The binder in this study lies across a mostly helical face of a corrinoid adenosyltransferase from the Microgenomates group, where arginines and acidic residues surround a patch of hydrophobic side chains. It is a minibinder of 72 residues. All structures and changes in binding described here come from computation, not from experiment.

Target sequence: MPIYTRTGDDGTTGLCGGKRIFKSDLIVDAYGTLDECTSYLGLVTTKKIEKQDRLLITQIQKDMYAIMGFLAGANLDLHSLGEHIVSFEDKIDASEKKLPRLKNFILPQGAEISVQFHISRTVCRRAERAMITYVRTSKHLFTDHRFLMVVRYINRLSDLLFTLARVYNTREEKIASI

Starting binder: MLTYAEQFKAAIEKIKELEVKDEWADLLNEIFLDGLASGENTPEIQKMYKNWAELAKDLYNKYKKYPDFRFH

Structure prediction before any mutation:
């Protein structure tokens, strides 16, 4: 098996844990974890949640499909993501005014809907890591404002899902300082 | 008064001080170094530094405020 004839030209990136990783594997992982996240958000929409929150989740699912299309190479207009990030921030800020301040880690347990938001949050964070790993092989994205918007969106989305998990939890369990 | 490149570098160093197991620090550092390697101080490179510095500052504040996000 040839090691390499040219660095980075064989469709691989640099070493990760002492082995080569294909770019196609990285983008499939990013796409697949985004798809997984929107599927868990679909499960959330089957539960008893506020109508406004269900509409928000549906919009997030549409945004996630647009992001998947962008990663797949579609020339998509993503300008609405900026407005949606602001709406997430507004929702988080309003919710935090009504929530106890966090002084400790919390366990992702309690009400079933809260746990489902936590699952969605953790999958969203895995998608974030997969996208970060992929973009390190694609330097042209460093100056692409659409990619910057996508990473900002995914990062803020995990904050929103954390907040919603807290909002919908009737029994929040805290961990003493670690 | 710090340049955008200096602001970005400072933000990266603050994130590294938190010792977060996160690919963000690696990506941000690669973006910074890629901008230096270009050898150009174009408006495009300065805008890149500004935008990623803002994200880096946001990440630092997030990890400082919410320790839960520091661990994967």
């Amino acid at each position: 098996m040839p090691i390499y004839t040219r660095t980075g030209d064989d469709g691989t990136t640099g070493l990760c844990g002492g082995k080569r990783i294909f770019k196609s594997d990285l983008i499939v992982d990013a796409y697949g974890t985004l798809d997984e996240c929107t599927s868990y958000l679909g499960l959330v929409t089957t539960k008893k949640i506020e109508k406004q929150d269900r509409l928000l989740i549906t919009q997030i699912q549409k945004d996630m499909y647009a992001i998947m299309g962008f990663l797949a190479g579609a020339n998509l207009d993503l300008h609405s993501l900026g407005e949606h990030i602001v709406s997430f921030e507004d929702k988080i800020d309003a919710s935090e005014k009504k929530l106890p301040r966090l002084k400790n880690f919390i366990l992702p347990q309690g009400a079933e809907i809260s746990v489902q938001f936590h699952i969605s949050r953790t999958v969203c964070r895995r998608a974030e890591r997969a996208m970060i790993t992929y973009v390190r092989t694609s330097k042209h994205l460093f100056t692409d404002h659409r990619f910057l918007m996508v990473v900002r969106y995914i990062n803020r989305l995990s904050d929103l899902l954390f907040t919603l998990a807290r909002v919908y939890n009737t029994r929040e369990e805290k961990i003493a300082s670690i | 008064m710090l340049t955008y490149a200096e602001q970005f570098k400072a933000a990266i160093e603050k994130i590294k001080e938190l010792e977060v197991k996160d690919e963000w620090a690696d990506l941000l550092n690669e973006i910074f170094l890629d901008g230096l390697a270009s050898g150009e101080n174009t408006p495009e490179i300065q805008k890149m530094y500004k935008n990623w510095a803002e994200l880096a500052k946001d990440l630092y504040n997030k990890y400082k405020k919410y320790p839960d996000f520091r661990f994967h």

Each round is compared with the reference, the best design up to that point. Substitutions are always in the binder, and every residue mentioned with a number above 72 belongs to the target.

What does Phe69Leu do? In the binder's fourth helix, Phe69 rests against the target's Arg121, Arg125, Ser158 and Phe162, and its backbone hydrogen-bonds to Arg125.

Prediction: Stability stays about the same, so the reference stands. Leucine retains only the Phe162 contact, but new salt bridges from binder Glu23 to Arg129 and Asp58 to Arg152 may compensate.

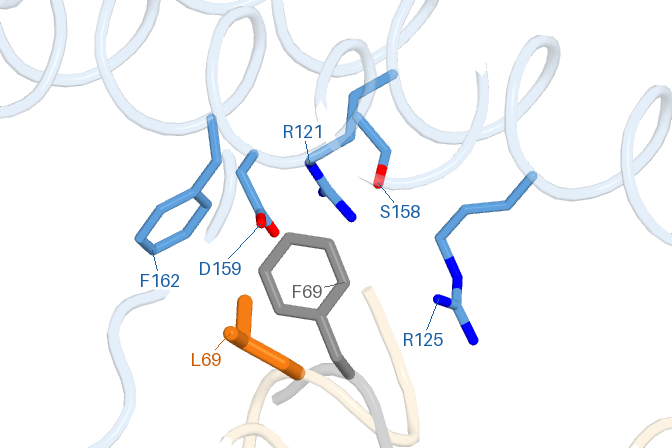
Phe69Leu near Arg121, Arg125, Ser158, Asp159 and Phe162, with the old side chain gray, the new one orange and target residues blue. In every panel, a dashed line is a polar contact in that particular model; the text counts only contacts that most of the models share.

How does Asn51Gln fare? Asn51, in the third helix, touches the target's Leu148.

Prediction: The complex is essentially unaffected, and the substitution is not kept. Glutamine holds on to Leu148 and adds a hydrogen bond to His145, which may be worth little when water can satisfy the same groups.

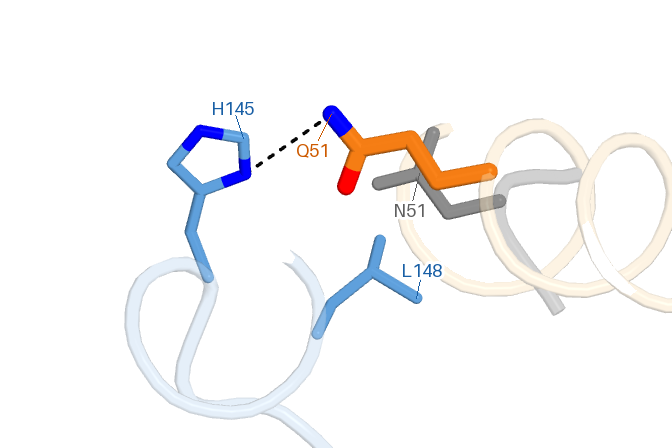
Asn51Gln with the target's His145 and Leu148.

What about Leu55Asn + Tyr66Gln? Leu55, also in the third helix, lies against Leu148 and Arg152. Tyr66, in the following loop, hydrogen-bonds to Glu96 and touches Leu102.

Prediction: The pair is expected to hurt badly, and no reliable binding arrangement emerges. Replacing large, water-avoiding surfaces with polar amides probably costs packing, though either substitution could be responsible.

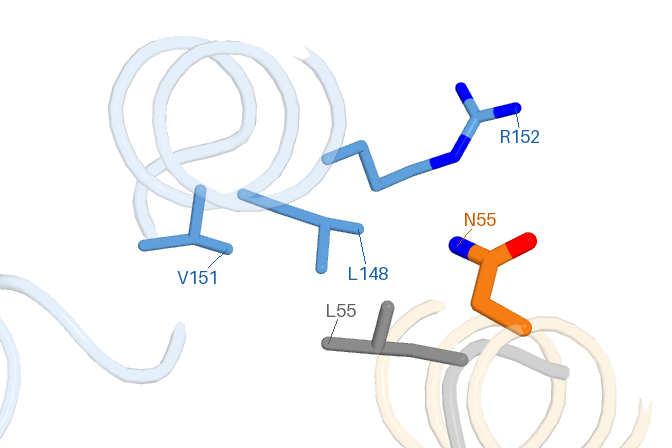
Leu55Asn overlaid on the reference pose, with the target's Leu148, Val151 and Arg152.

What follows from Asp34Thr + Trp52Gln? Asp34, in the second helix, pairs with Lys139 and touches Phe142. Trp52 covers Phe147 and Leu148 from the third helix and hydrogen-bonds to the backbone of Phe142.

Prediction: These changes are predicted to destabilize the complex severely, leaving the binder's placement uncertain. Losing a charge pair, putting an amide against the hydrophobic patch, or both could explain it.

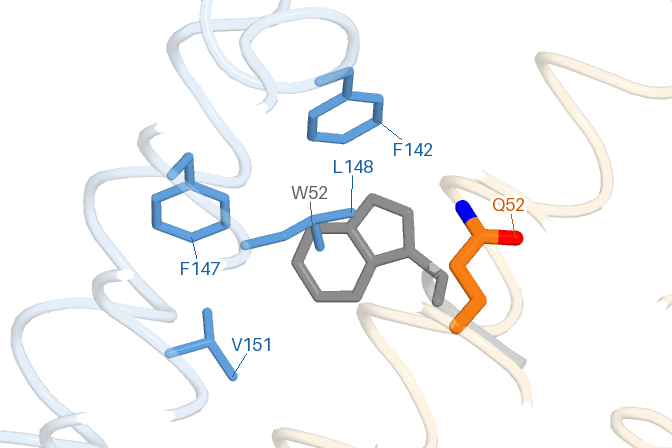
Trp52Gln with the target's Phe142, Phe147, Leu148 and Val151.

And Glu44Tyr + Leu55Pro? Both sit in the third helix, where Glu44 has no lasting target contact and Leu55 meets Leu148 and Arg152.

Prediction: A large loss of stability is expected, again without a trustworthy pose. Proline is the likelier cause because it disrupts a helix from within, but it is not tested alone.

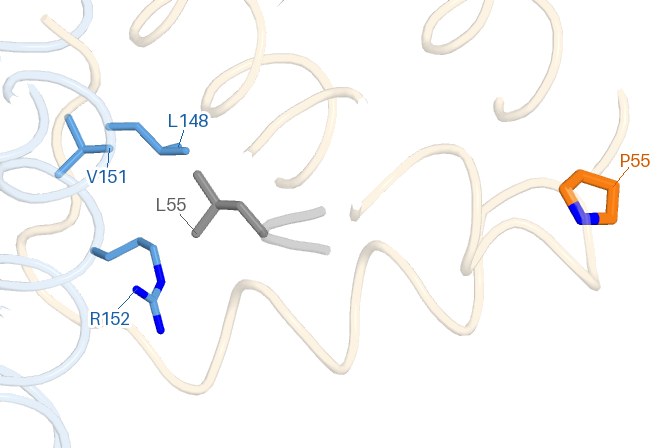
Leu55Pro overlaid on the reference pose, with the target's Leu148, Val151 and Arg152.

What happens with Phe69Val? The starting design is still the reference, with Phe69 against Arg121, Arg125, Ser158 and Phe162.

Prediction: Binding is expected to change little, and phenylalanine stays. Valine makes no lasting contact, while binder Glu44 gains a hydrogen bond to Thr143 and Asp58 a salt bridge to Arg152. The ring appears dispensable in this design.

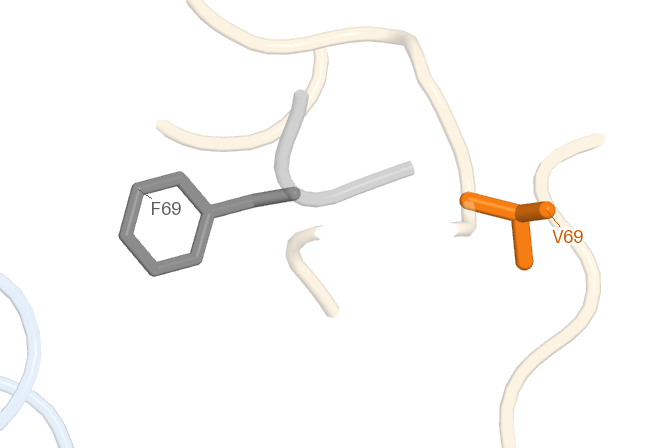
Phe69Val, with the earlier binder overlaid on the new pose.

How does Leu55Ile compare? It moves the branch point of the side chain that touches Leu148 and Arg152.

Prediction: Isoleucine is predicted to stabilize the complex, and this design becomes the reference. It trades Leu148 for Val151 and keeps Arg152. Elsewhere, binder Asp22 pairs with Arg125 and Asp68 reaches Phe162, so the benefit may come from how the whole binder settles.

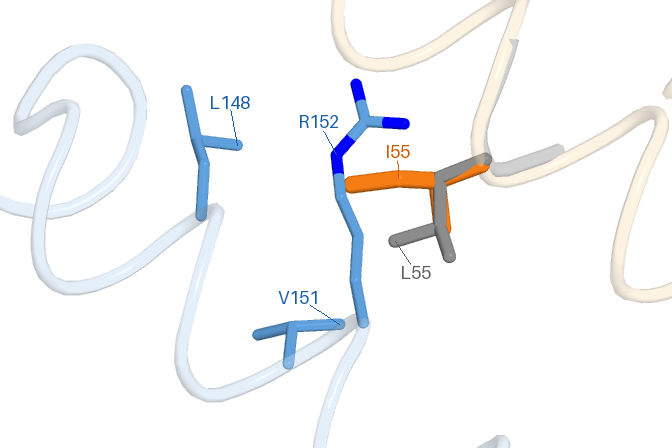
Leu55Ile with the target's Leu148, Val151 and Arg152.

What comes of Glu44Asp + Glu54Arg + Pro67Ser? Glu44 grazes Thr143, Glu54 in the third helix forms a salt bridge with Arg152, and Pro67 begins the fourth helix against Phe105.

Prediction: The trio is expected to hurt and is set aside. Arg54 puts positive charge beside Arg152, Ser67 only brushes Phe105, and Asp44 has no steady partner. Binder Asp58 also loses its bridge to Arg156. Repulsion is a plausible contributor, although the effects cannot be separated.

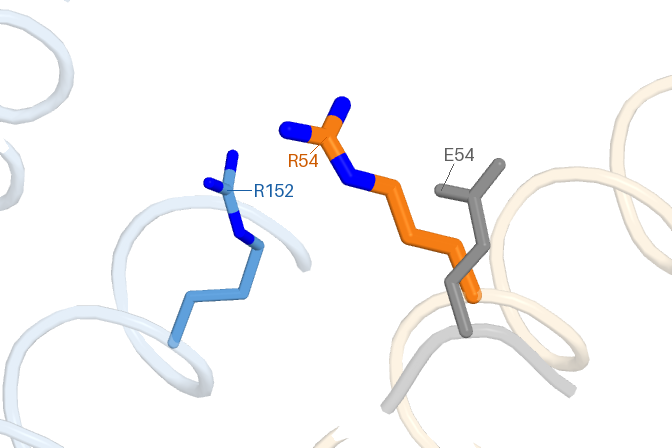
Glu54Arg beside the target's Arg152.

What is the effect of Tyr66Ser + His72Leu? Tyr66 now hydrogen-bonds to Glu96 and lies on Asp159 and Phe162. His72, at the binder's tail, touches Arg125 and hydrogen-bonds to it through the backbone.

Prediction: A less stable complex is predicted, so neither is kept. Ser66 merely skims Phe105, Leu72 hardly reaches Arg125, and the salt bridge from binder Lys65 to Glu96 disappears. Serine is probably too short to stand in for tyrosine, though the tail substitution may also matter.

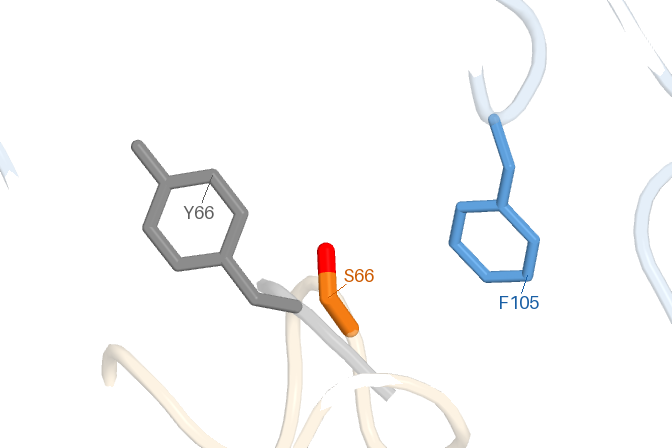
Tyr66Ser near the target's Phe105, with the earlier binder overlaid on the new pose.

Where does Leu36Glu + His72Gln lead? Leu36, in the second helix, has no regular target contact, while His72 leans on Arg125 and makes its backbone hydrogen bond.

Prediction: This pair is expected to help, and both enter the reference. Gln72 preserves the backbone bond, and Glu36 stays clear of the target. The contacts do not explain the gain.

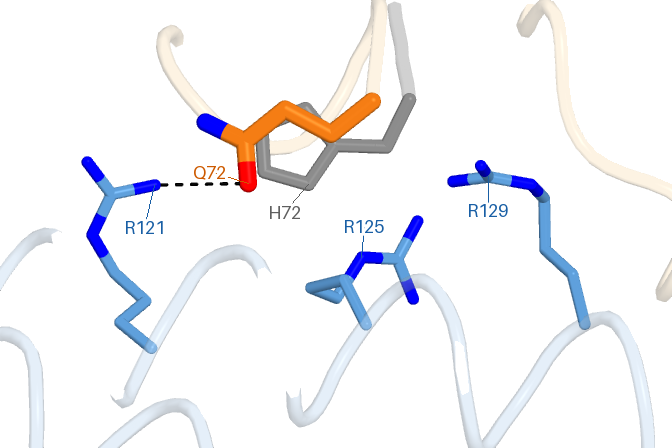
His72Gln with the target's Arg121, Arg125 and Arg129.

What does Glu30Tyr + Lys62Val + Phe69Trp do? Glu30, in the second helix, pairs with Arg136. Lys62, in the third, pairs with Asp159 and hydrogen-bonds to Ser158 and the backbone of Asn155. Phe69 has no steady contact in this reference.

Prediction: The set is predicted to destabilize the complex and is dropped. Tyr30 lies on Arg136 and Phe142, and Trp69 reaches Phe162, but Val62 only grazes Arg156 and Asp159. The added aromatic packing apparently cannot repay the lost salt bridges and hydrogen bonds.

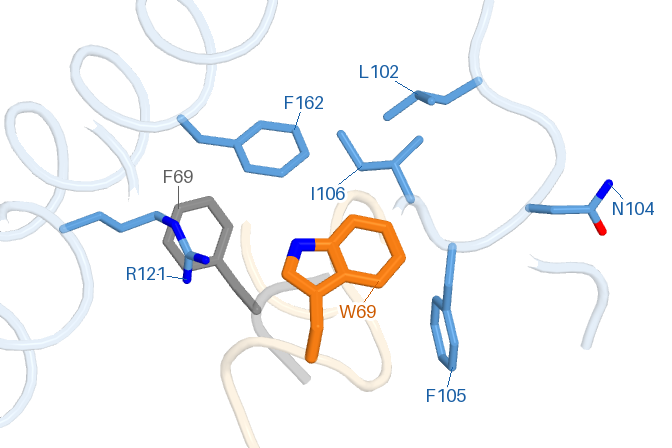
Phe69Trp near the target's Leu102, Phe105, Arg121 and Phe162, with the earlier binder overlaid on the new pose.

How about Pro67Ala? In the current reference, Pro67 makes only glancing contact with Phe105.

Prediction: Alanine is expected to hurt greatly, so proline stays. Ala67 has no lasting contact, the binder shifts, and its Tyr66 loses both Glu96 and Phe162. Proline may matter by holding the backbone in shape at the start of the fourth helix, which would also fit the earlier result with serine.

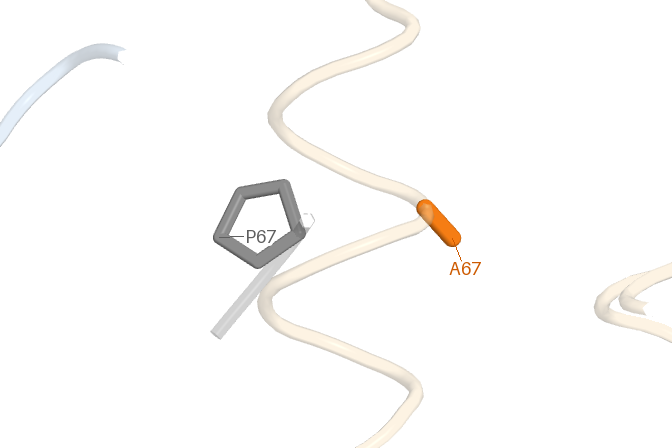
Pro67Ala, with the earlier binder overlaid on the new pose.

What happens with Trp52Leu? Trp52 spans Phe147, Leu148 and Val151 and hydrogen-bonds to the backbone of Phe142.

Prediction: The substitution is predicted to stabilize the complex and gives a new reference. Leu52 sits against Phe142, and the binder repositions so that its Trp24 meets Phe142, Ile31 meets Lys139 and Lys47 meets Thr143, while some other contacts lapse. A smaller side chain that, unlike glutamine, remains hydrophobic may let the helices seat better.

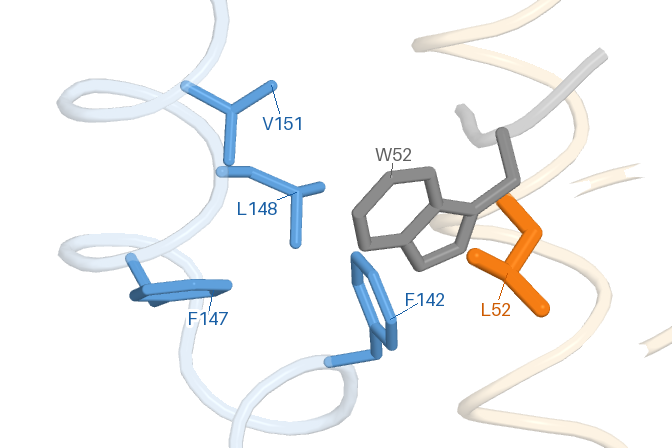
Trp52Leu with the target's Phe142, Phe147, Leu148 and Val151.

How does Glu23Arg + Phe69Leu fare? Glu23, in the second helix, now pairs with Arg125 and touches Arg129. Phe69 rests on Ile92, Asp159 and Phe162.

Prediction: The combination is expected to hurt and is not adopted. Arg23 gives up the salt bridge and brings like charge close to Arg129, while Leu69 loses Ile92. Either could contribute.

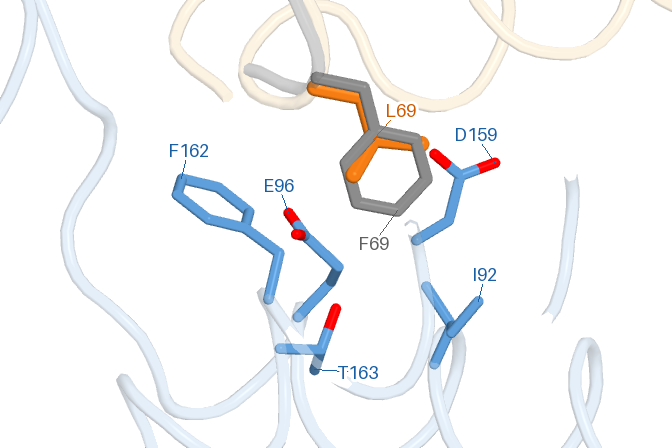
Phe69Leu with the target's Ile92, Glu96, Asp159, Phe162 and Thr163.

What does Glu23Arg do alone? Again it replaces the glutamate that pairs with Arg125 and touches Arg129.

Prediction: It too is predicted to destabilize the complex, leaving the reference unchanged. Binder Leu27 gains Val135 and Leu28 gains Phe142, but reversing the charge beside the target's arginines probably costs more.

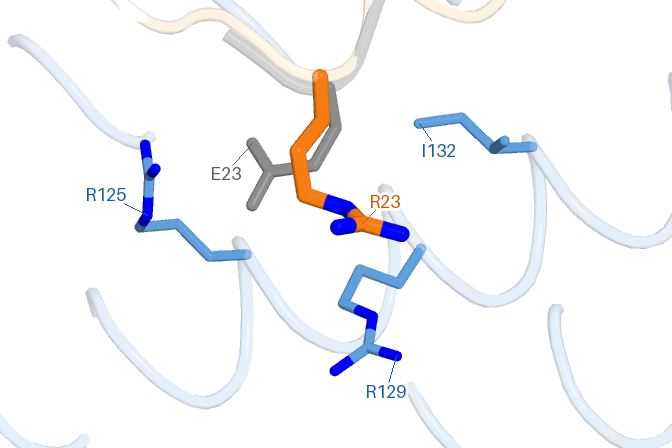
Glu23Arg with the target's Arg125, Arg129 and Ile132.

What about Glu23Arg + Asp34Glu + Ile55Leu? Glu23 has the same arginine partners, Asp34 no longer has a steady contact, and Ile55 lies against Phe142, Leu148 and Val151.

Prediction: Together these are expected to help, and all three join the reference. The longer Glu34 reaches Lys139 for a salt bridge, Leu55 covers Leu148 and Val151, and binder Glu54 gains a hydrogen bond to His145. Arg23 still faces Arg129. Because it is unfavorable alone, the gain probably comes from the other substitutions or from the combination.

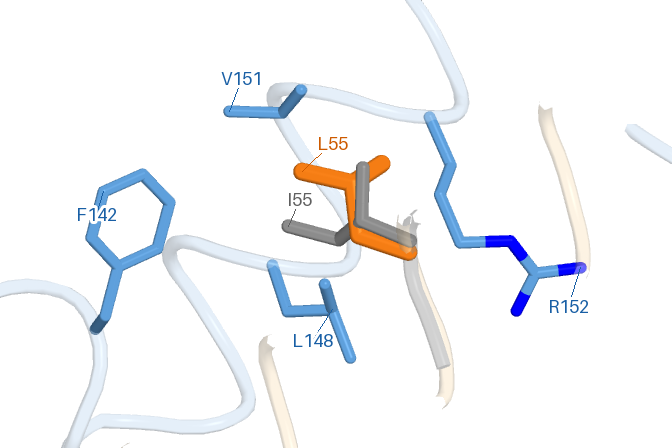
Ile55Leu with the target's Phe142, Leu148, Val151 and Arg152.

That design is the best overall. It carries Glu23Arg + Asp34Glu + Leu36Glu + Trp52Leu + His72Gln, with position 55 back to leucine, and is predicted to form a much more stable complex than the starting binder, with a confidently modelled interface.

Final binder: MLTYAEQFKAAIEKIKELEVKDRWADLLNEIFLEGEASGENTPEIQKMYKNLAELAKDLYNKYKKYPDFRFQ

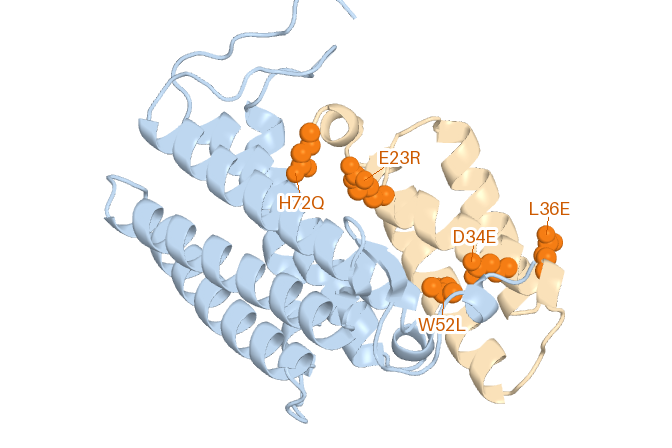
The whole final complex, with the target pale blue, the binder pale orange and side chains that differ from the start as orange spheres.

For this target, the predictions favor a hydrophobic center built from binder Trp24, Leu27, Ile31, Met48, Leu52 and Leu55, covering the target's Ile132, Phe142, Leu148 and Val151. Leucine is preferred to tryptophan at 52, while the choice of leucine or isoleucine at 55 appears to depend on the surrounding design. Around that center, the favored design matches charges: Glu30 to Arg136, Glu34 to Lys139, Asp58 to Arg152 and Arg156, and Lys62 to Asp159. Toward the tail it keeps Tyr66 and, most clearly, Pro67, whereas position 69 tolerates smaller hydrophobic residues, at least in the starting design.

The predictions argue against polar amides at 52 or 55, proline within the third helix, and short side chains at 62 or 66, although all of these come from combined substitutions. They also generally disfavor positive charge beside the target's arginines, so Arg23 is best seen as tolerated in the final design and not as a feature to copy.